Scientist: The target is a DUF1307 domain-containing protein from Eubacteriales.

Target sequence: MKKMVGLALAALMLVGCSSGGGGGSAETVKCSGTMEGLDATVNLEFDGDEKLTGLEMIMSMDMGSEEDASQLEGQESYFAEALGVDESTVDIKVDGSEIEITVDMNRSQMQDSDLFGDVDLDASKEEMIKSMEDDAGLTCQE

Starting minibinder sequence: NKKIEKLPETLKKIRKNFREKIKKEEKKEKKKKKKKEKKKERRKRLALAVKLLRDMMRAIKDLL

Predicted structure:
Amino acid sequence: MKKMVGLALAALMLVGCSSGGGGGSAETVKCSGTMEGLDATVNLEFDGDEKLTGLEMIMSMDMGSEEDASQLEGQESYFAEALGVDESTVDIKVDGSEIEITVDMNRSQMQDSDLFGDVDLDASKEEMIKSMEDDAGLTCQE
Amino acid sequence: NKKIEKLPETLKKIRKNFREKIKKEEKKEKKKKKKKEKKKERRKRLALAVKLLRDMMRAIKDLL
């Protein structure tokens, strides 16, 4: 027997040697539930060092009529001003009698806002999840 | 005569109440000397921001 048979398991994944400087990978923590009759979702976005990089709030409710819901089309600026955020971060979608308001902010937009001006954006991921679960009544999934 | 024209004033009232809540929490934090109690009150501020949006949306339904 003179033939050597090498079984080469082509390990196609050699691009990822462990990095000595980086943390983990980025992640989004989705927190959701019902807040006094509204469907609510808060997406917390973290970088690989668990530093908050973004936040998205999505809330929806049924207005009970398409006439009432349609009055909110194009009214993002009123909400943005009242919330203390930039208008570009607010979106209103109207579908039948249902409205959905989304506030989507990156870290610098949160730091510049009145809405999050008193929020500790350097709190740990675990503390932010606890805020959503214990203080907002949402259920978070990592 | 659109009810939506009252939207800015309605939202301003909600924001004023929110700022008053923040001021009350700041006074409570200054009175609390325990580190754990101060951290718990600061944690609630993220939830309060989320609740502000909730309160504004609920107020819209009552307005319209």
């Amino acid at each position: 027997m003179k033939k050597m048979v090498g079984l080469a398991l082509a390990a196609l994944m050699l691009v990822g040697c462990s990095s000595g400087g980086g943390g983990g990978s980025a992640e989004t923590v989705k927190c959701s539930g019902t807040m006094e009759g509204l469907d609510a979702t808060v997406n917390l976005e973290f970088d690989g060092d668990e530093k908050l990089t973004g936040l998205e709030m999505i809330m929806s409710m049924d207005m009970g009529s398409e006439e009432d819901a349609s009055q909110l089309e194009g009214q993002e600026s009123y909400f943005a001003e009242a919330l203390g955020v930039d208008e570009s971060t607010v979106d209103i979608k109207v579908d039948g009698s249902e409205i959905e308001i989304t506030v989507d902010m990156n870290r610098s937009q949160m730091q510049d806002s009145d809405l999050f001006g008193d929020v500790d954006l350097d709190a740990s991921k675990e503390e932010m999840i606890k805020s959503m679960e214990d203080d907002a009544g949402l259920t978070c999934q990592e | 005569n659109k009810k939506i024209e009252k939207l800015p004033e309605t939202l301003k009232k909600i924001r004023k109440n929110f700022r008053e809540k923040i001021k009350k929490e700041e006074k409570k934090e200054k009175k609390k000397k325990k580190k754990k109690e101060k951290k718990k009150e600061r944690r609630k501020r993220l939830a309060l921001a989320v609740k502000l949006l909730r309160d504004m949306m609920r107020a819209i339904k009552d307005l319209l």

Colleague: Every structure and binding effect we discuss is computed, not measured.

Scientist: What does tyrosine in place of the binder's Phe18 do to binding?

Colleague: Predicted binding improves. Phe18, in the first helix, only grazes target Leu115. Tyrosine keeps the ring and adds a hydroxyl, and it forms a hydrogen bond to the backbone of Leu115, which probably explains the gain. This mutant becomes the parent, the design that further edits build on and are compared with.

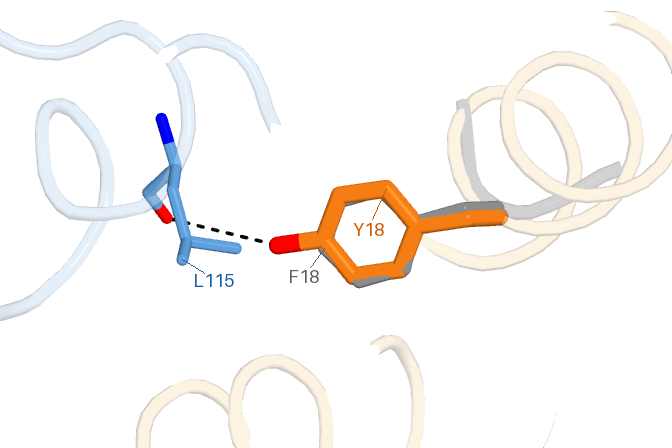
Tyrosine (orange) in place of Phe18 (gray), with target Leu115 (blue). Each close-up shows one of several predicted models, with close polar atoms joined by dashes; some don't hold up in repeat predictions, and the text doesn't count them.

Scientist: Imagine the parent with methionine in place of Arg54. How does its affinity compare?

Colleague: It is predicted to be lower. Arg54, in the second helix, lies against target Met35, Glu36 and Met59 and forms a salt bridge with Glu36. Methionine touches target Met35, Leu38 and Ala40 but cannot pair with a charge, and contacts along the binder's first helix shift too. The new hydrophobic packing apparently fails to replace what arginine supplies.

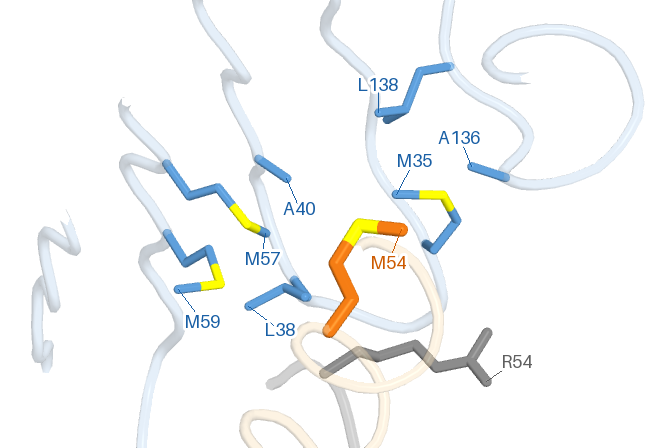
Methionine in place of Arg54, with target Met35, Leu38, Ala40 and Met59.

Scientist: Would isoleucine in place of Leu53 improve on the parent?

Colleague: No, it is a large predicted setback. Leu53, in the second helix, rests against target Met57, Met59 and Leu83, while the mutant has no reliable binding pose. Isoleucine is similarly hydrophobic but branches closer to the backbone, so shape is the likely problem.

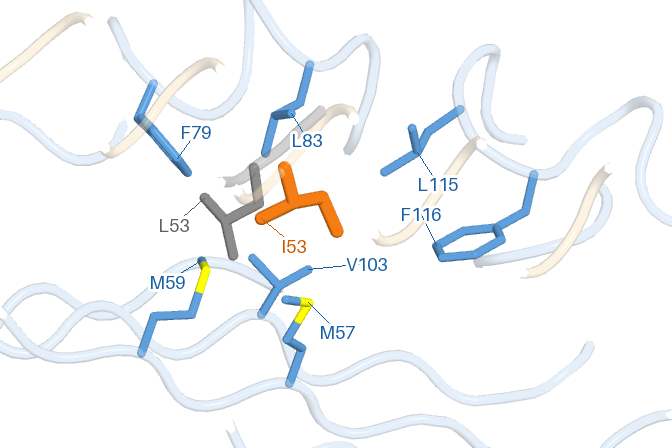
Isoleucine in place of Leu53, with target Met57, Met59, Phe79 and Leu83.

Scientist: How would you characterise threonine in place of Val50?

Colleague: As very unfavourable for modelled binding. Val50, in the second helix, sits among target Met35, Val42, Met57 and Met132. Threonine has nearly the same shape but trades a methyl for a hydroxyl. The mutant's placement is uncertain, though burying a polar group among those greasy side chains would plausibly be costly.

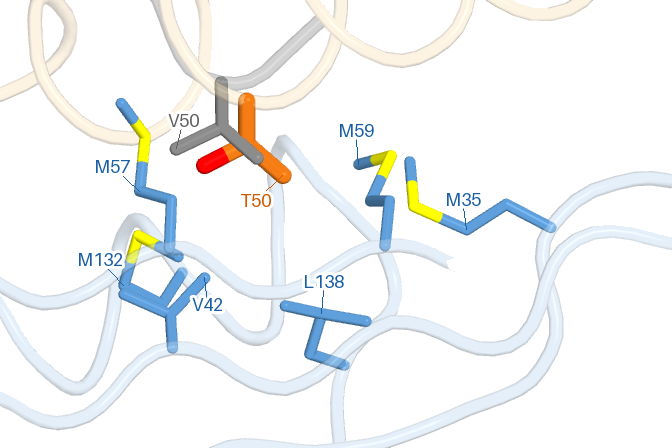
Threonine in place of Val50, with target Met35, Val42, Met57 and Met132.

Scientist: Suppose a mutant has valine in place of Leu11 and leucine in place of Arg19. What happens to affinity?

Colleague: It is expected to fall sharply. Both sit in the first helix, where Leu11 contacts target Tyr78, Phe79 and Ala82, and Arg19 just brushes target Asp114. The shorter valine may not reach its patch, but with paired edits and no dependable pose, neither can be singled out.

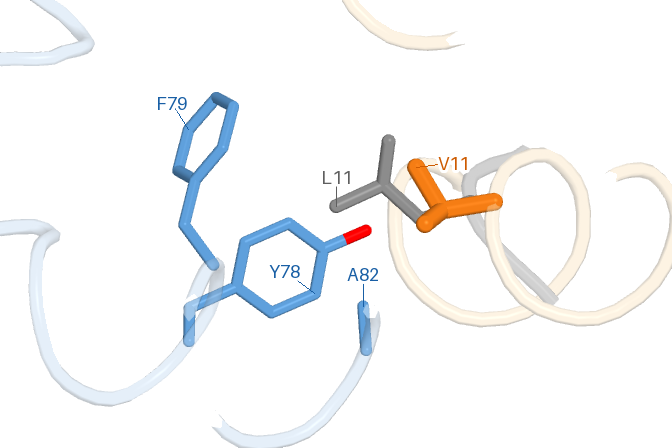
Valine in place of Leu11, with target Tyr78, Phe79 and Ala82.

Scientist: Would switching to arginine in place of Lys39 help?

Colleague: No, the prediction is a lateral change. Either residue at this second-helix position forms a salt bridge with target Glu127, so either positive group seems to serve. Binder Arg15 loses contact with target Ala82 at no evident net cost. The parent keeps lysine.

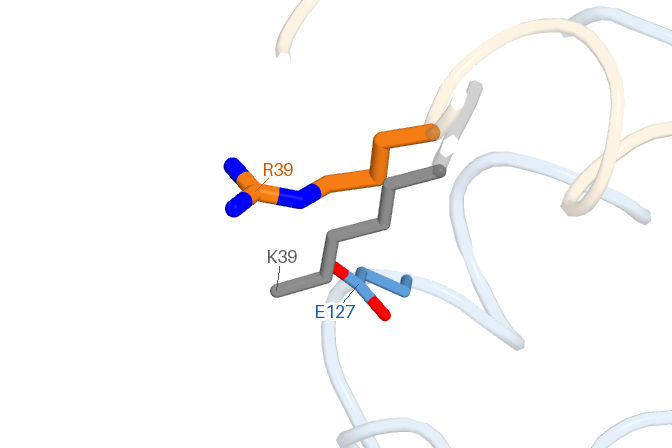
Arginine in place of Lys39, with target Glu127.

Scientist: What is the effect of alanine in place of Ile4, together with arginine in place of Lys44?

Colleague: Computed binding suffers badly. Ile4, early in the first helix, touches target Gln71, and Lys44, in the second, touches target Asp135. Alanine removes packing surface, while arginine keeps the charge in a bulkier form. The mutant has no clear pose, and those modest contacts don't explain so large a drop.

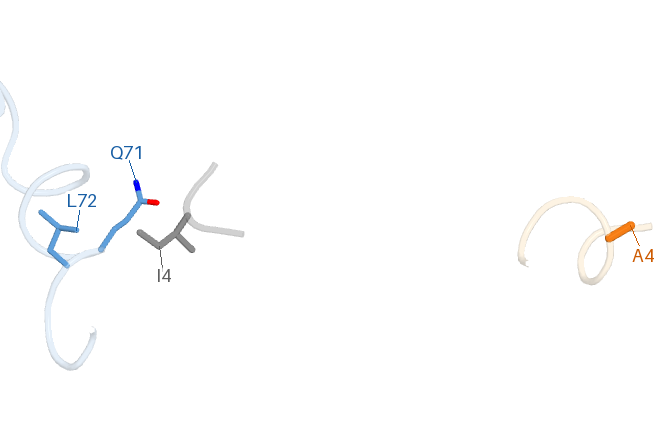
Alanine in place of Ile4, overlaid on the parent's pose, with target Gln71 and Leu72.

Scientist: Picture glutamine in place of Arg54 as the only edit. How does that compare?

Colleague: Its predicted affinity is much lower. Glutamine is shorter and neutral, so it cannot reproduce the salt bridge to target Glu36 and may cover less of target Met35 and Met59. No trustworthy pose emerges, but this and the methionine mutant suggest that arginine's reach and charge suit the site.

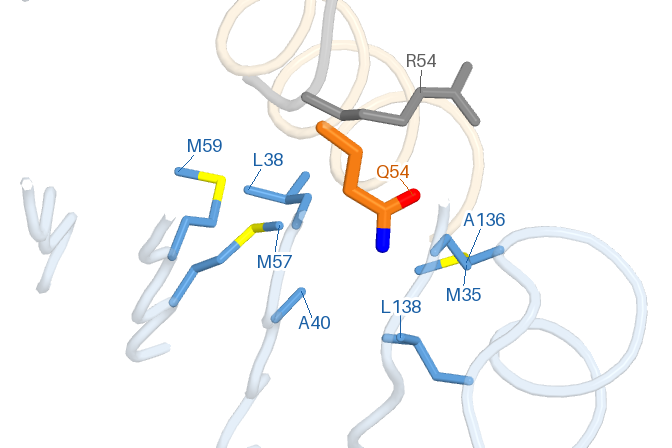
Glutamine in place of Arg54, with target Met35, Leu38 and Met59.

Scientist: Would glutamate in place of Arg54, plus arginine in place of Leu64, make a better binder?

Colleague: No, a major setback is predicted, with no settled pose. Glutamate would bring a negative charge near target Glu36. Leu64, the binder's last residue, lies against target Met63, Asp68 and Gln71, and arginine would make that hydrophobic side chain a charged one. Either edit could contribute.

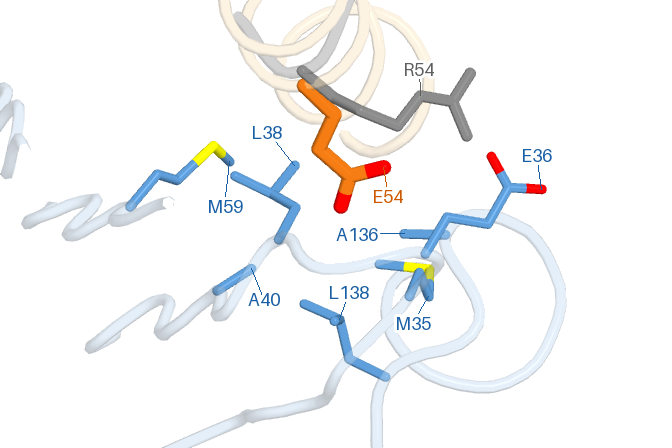
Glutamate in place of Arg54, with target Met35, Glu36 and Met59.

Scientist: How does binding respond to isoleucine in place of Arg42 and alanine in place of Leu53?

Colleague: It is predicted to suffer. Arg42, in the second helix, hardly reaches target Asp120, whereas Leu53 sits against target Met57, Met59 and Leu83. Alanine would probably leave a hydrophobic gap, but the mutant's contacts are uncertain and the edits aren't separated.

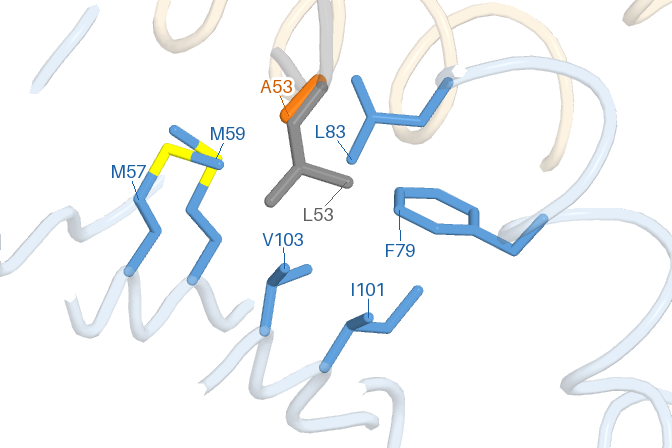
Alanine in place of Leu53, with target Met57, Met59 and Leu83.

Scientist: Imagine methionine in place of Arg45 and lysine in place of Arg54. Where does affinity go?

Colleague: Far below the parent's, by prediction. Arg45, in the second helix, lies along target Asp118 and Val119 and hydrogen-bonds to the backbone of Asp118, which methionine's side chain cannot do. Lysine keeps the charge near target Glu36 but lacks arginine's broad, flat tip. There is no reliable pose, and I can't divide the loss between them.

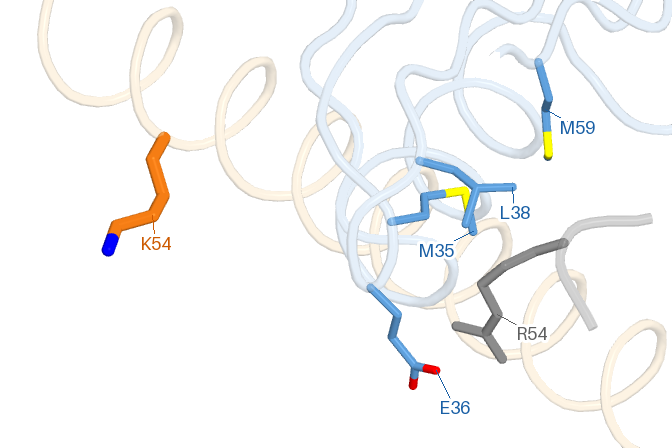
Lysine in place of Arg54, overlaid on the parent's pose, with target Met35, Glu36, Leu38 and Met59.

Scientist: Is it worth trading the parent for arginine in place of Lys12 and lysine in place of Glu26?

Colleague: Yes, that is a predicted improvement. Both are in the first helix. Position 12 makes no lasting target contact with either residue. Glu26 holds a negative charge near target Asp118, whereas Lys26 touches that aspartate and forms a salt bridge. Turning repulsion into attraction is a plausible explanation, though neither edit is tested alone. Both carry forward into the new parent.

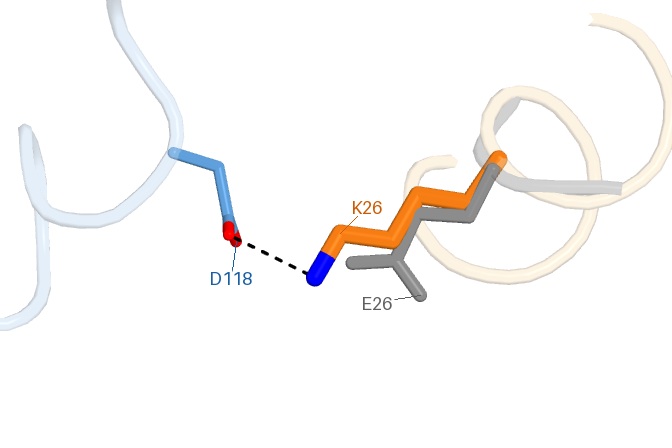
Lysine in place of Glu26, with target Asp118.

Scientist: Characterise proline in place of Arg58.

Colleague: It is strongly unfavourable for predicted binding. Arg58 contacts target Glu36 and Leu38, making a salt bridge with Glu36 and a hydrogen bond to its backbone. Proline can make neither, and it lacks the backbone NH that a helix uses. The pose is unresolved, but distortion near the end of the second helix could add to the loss.

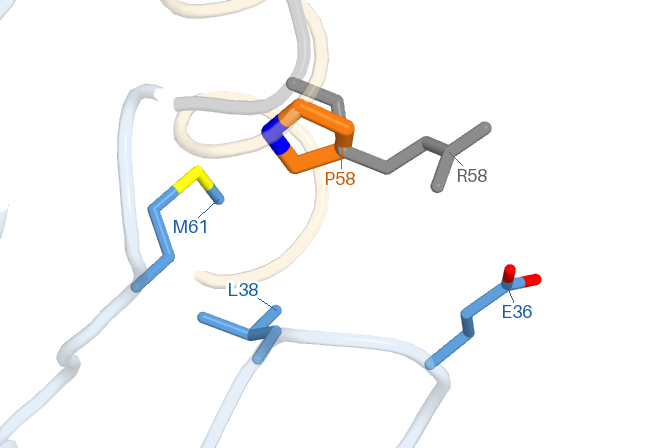
Proline in place of Arg58, with target Glu36, Leu38 and Met61.

Scientist: How would a mutant with serine in place of Arg45 and isoleucine in place of Leu64 compare?

Colleague: Its expected affinity is much lower. Serine is probably too short to reach the backbone of target Asp118 as Arg45 does, and isoleucine reshapes the side chain facing target Met63, Asp68 and Gln71. The mutant can't be placed with confidence, and either edit may be responsible.

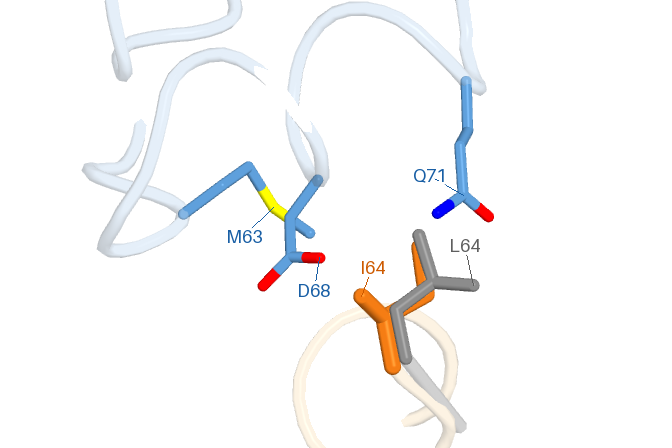
Isoleucine in place of Leu64, with target Met63, Asp68 and Gln71.

Scientist: Would we gain from alanine in place of Asn1 and arginine in place of Leu53?

Colleague: No, modelled binding takes a severe step back. Asn1, at the binder's tip, only skims target Gln71, while Leu53 contacts target Met57 and Met59 in this parent. Pushing a charge into that hydrophobic site is the natural suspect, although no firm pose or separate arginine mutant confirms it.

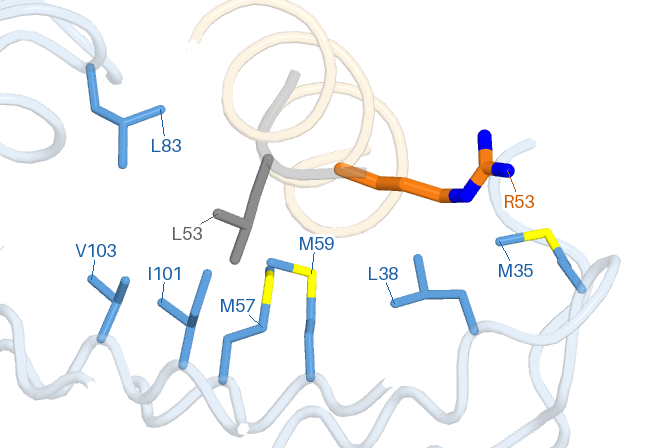
Arginine in place of Leu53, with target Met57, Met59, Ile101 and Val103.

Scientist: What does phenylalanine in place of Leu53 do?

Colleague: Predicted binding improves greatly. The ring keeps leucine's contacts with target Met57 and Met59 and also reaches target Phe79, Ile101 and Val103, suggesting a pocket that leucine only partly fills. Elsewhere, binder Tyr18 settles against target Leu115, and binder Arg42 gains a salt bridge with target Asp120. Binder Ile4, Leu7 and Leu11 lose contact with target Gln71, Gln75 and Phe79, respectively. This mutant becomes the parent.

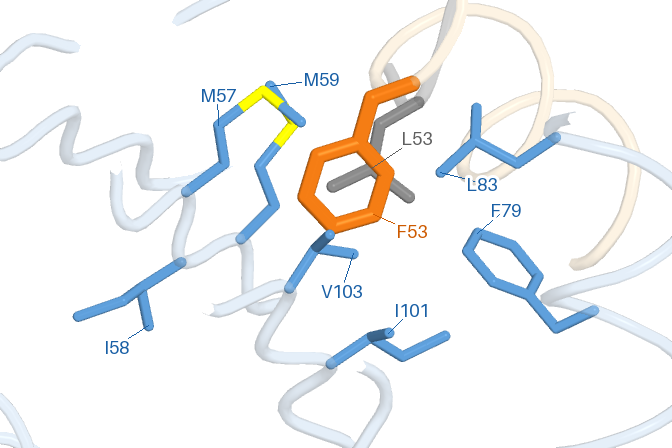
Phenylalanine in place of Leu53, with target Met57, Met59, Phe79, Ile101 and Val103.

Scientist: Imagine methionine in place of Arg45, this time alone. How does affinity compare?

Colleague: It is computed to be far lower, with no convincing pose. Arg45 still lies against target Asp118 and Val119 and donates a hydrogen bond to the Asp118 backbone. Methionine offers length without the donor or the charge, so those probably matter. This edit could also account for the earlier loss alongside lysine at position 54, leaving lysine's own effect unknown.

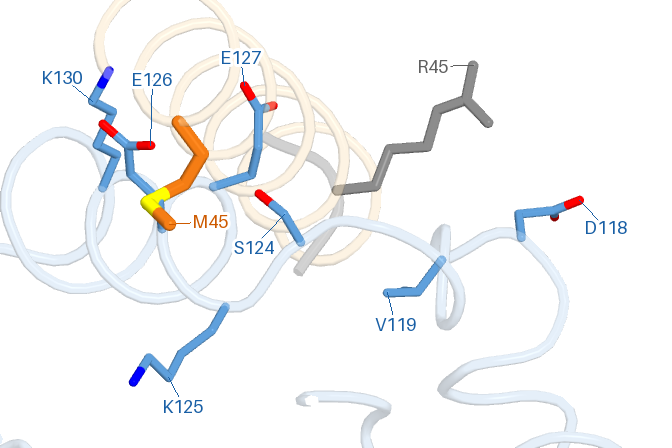
Methionine in place of Arg45, overlaid on the parent's pose, with target Asp118 and Val119.

Scientist: Would serine in place of Ala47 be an upgrade?

Colleague: No, it is a large setback in predicted binding. Ala47, in the second helix, fits against target Asp135 and Ala136, and its backbone hydrogen-bonds to target Ser131. Serine's contacts can't be assigned reliably. Its hydroxyl may crowd this close approach, and serine also favors a helix less than alanine does.

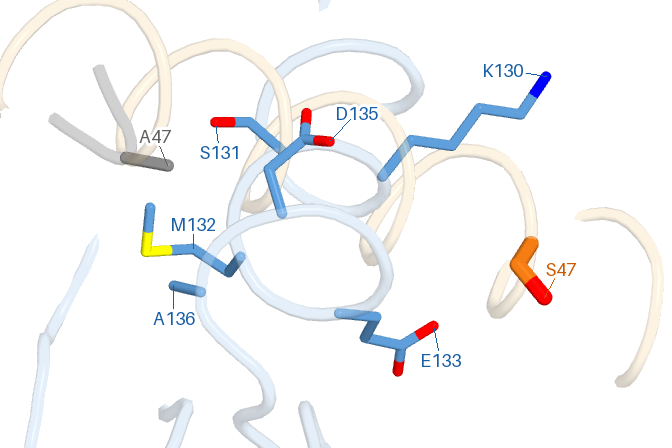
Serine in place of Ala47, overlaid on the parent's pose, with target Ser131, Asp135 and Ala136.

Scientist: What is the effect of valine in place of Phe53?

Colleague: Modelled binding suffers heavily, and the pose is left in doubt. Valine is unlikely to span target Met57, Met59, Phe79, Ile101 and Val103 as the ring does. Like isoleucine, it branches next to the backbone, again suggesting that this pocket needs reach and shape as well as hydrophobicity.

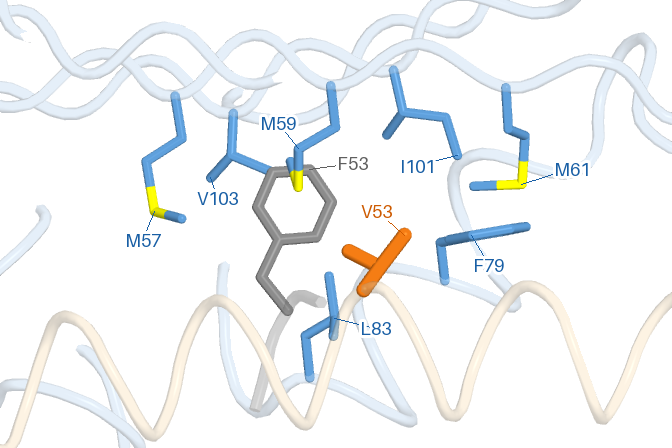
Valine in place of Phe53, with target Met57, Met59, Phe79, Ile101 and Val103.

Scientist: Which design is best overall?

Colleague: The one with arginine in place of Lys12, tyrosine in place of Phe18, lysine in place of Glu26 and phenylalanine in place of Leu53. It is predicted to bind far better than the starting design, with a confidently modelled interface.

Final sequence: NKKIEKLPETLRKIRKNYREKIKKEKKKEKKKKKKKEKKKERRKRLALAVKLFRDMMRAIKDLL

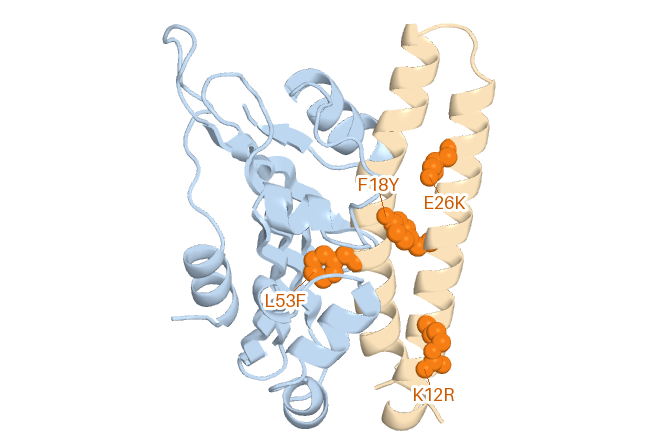
The whole final complex, with the target pale blue, the binder pale orange and the side chains that differ from the start as orange spheres.

Scientist: What does this target want from a binder?

Colleague: The predictions favor a helix whose hydrophobic face fits the target's methionine-rich surface. On the binder, that means phenylalanine at 53, nonpolar valine at 50 and small alanine at 47. Binder Leu46, Met57 and Ile60 also pack extensively, though no edit tests them.

Around that core, they favor binder Arg45 and Tyr18 for hydrogen bonds to the target's backbone, and probably a positive residue at 26 facing target Asp118. Arginine is also preferred at 54 and 58, beside target Glu36. Both keep their packing but not their salt bridges in the final model, so charge may be only part of their value.

They argue against short or beta-branched residues at 53, and probably a charge there too. They also disfavor hydroxyls at 47 and 50, methionine at 45, methionine or glutamine at 54, and proline at 58.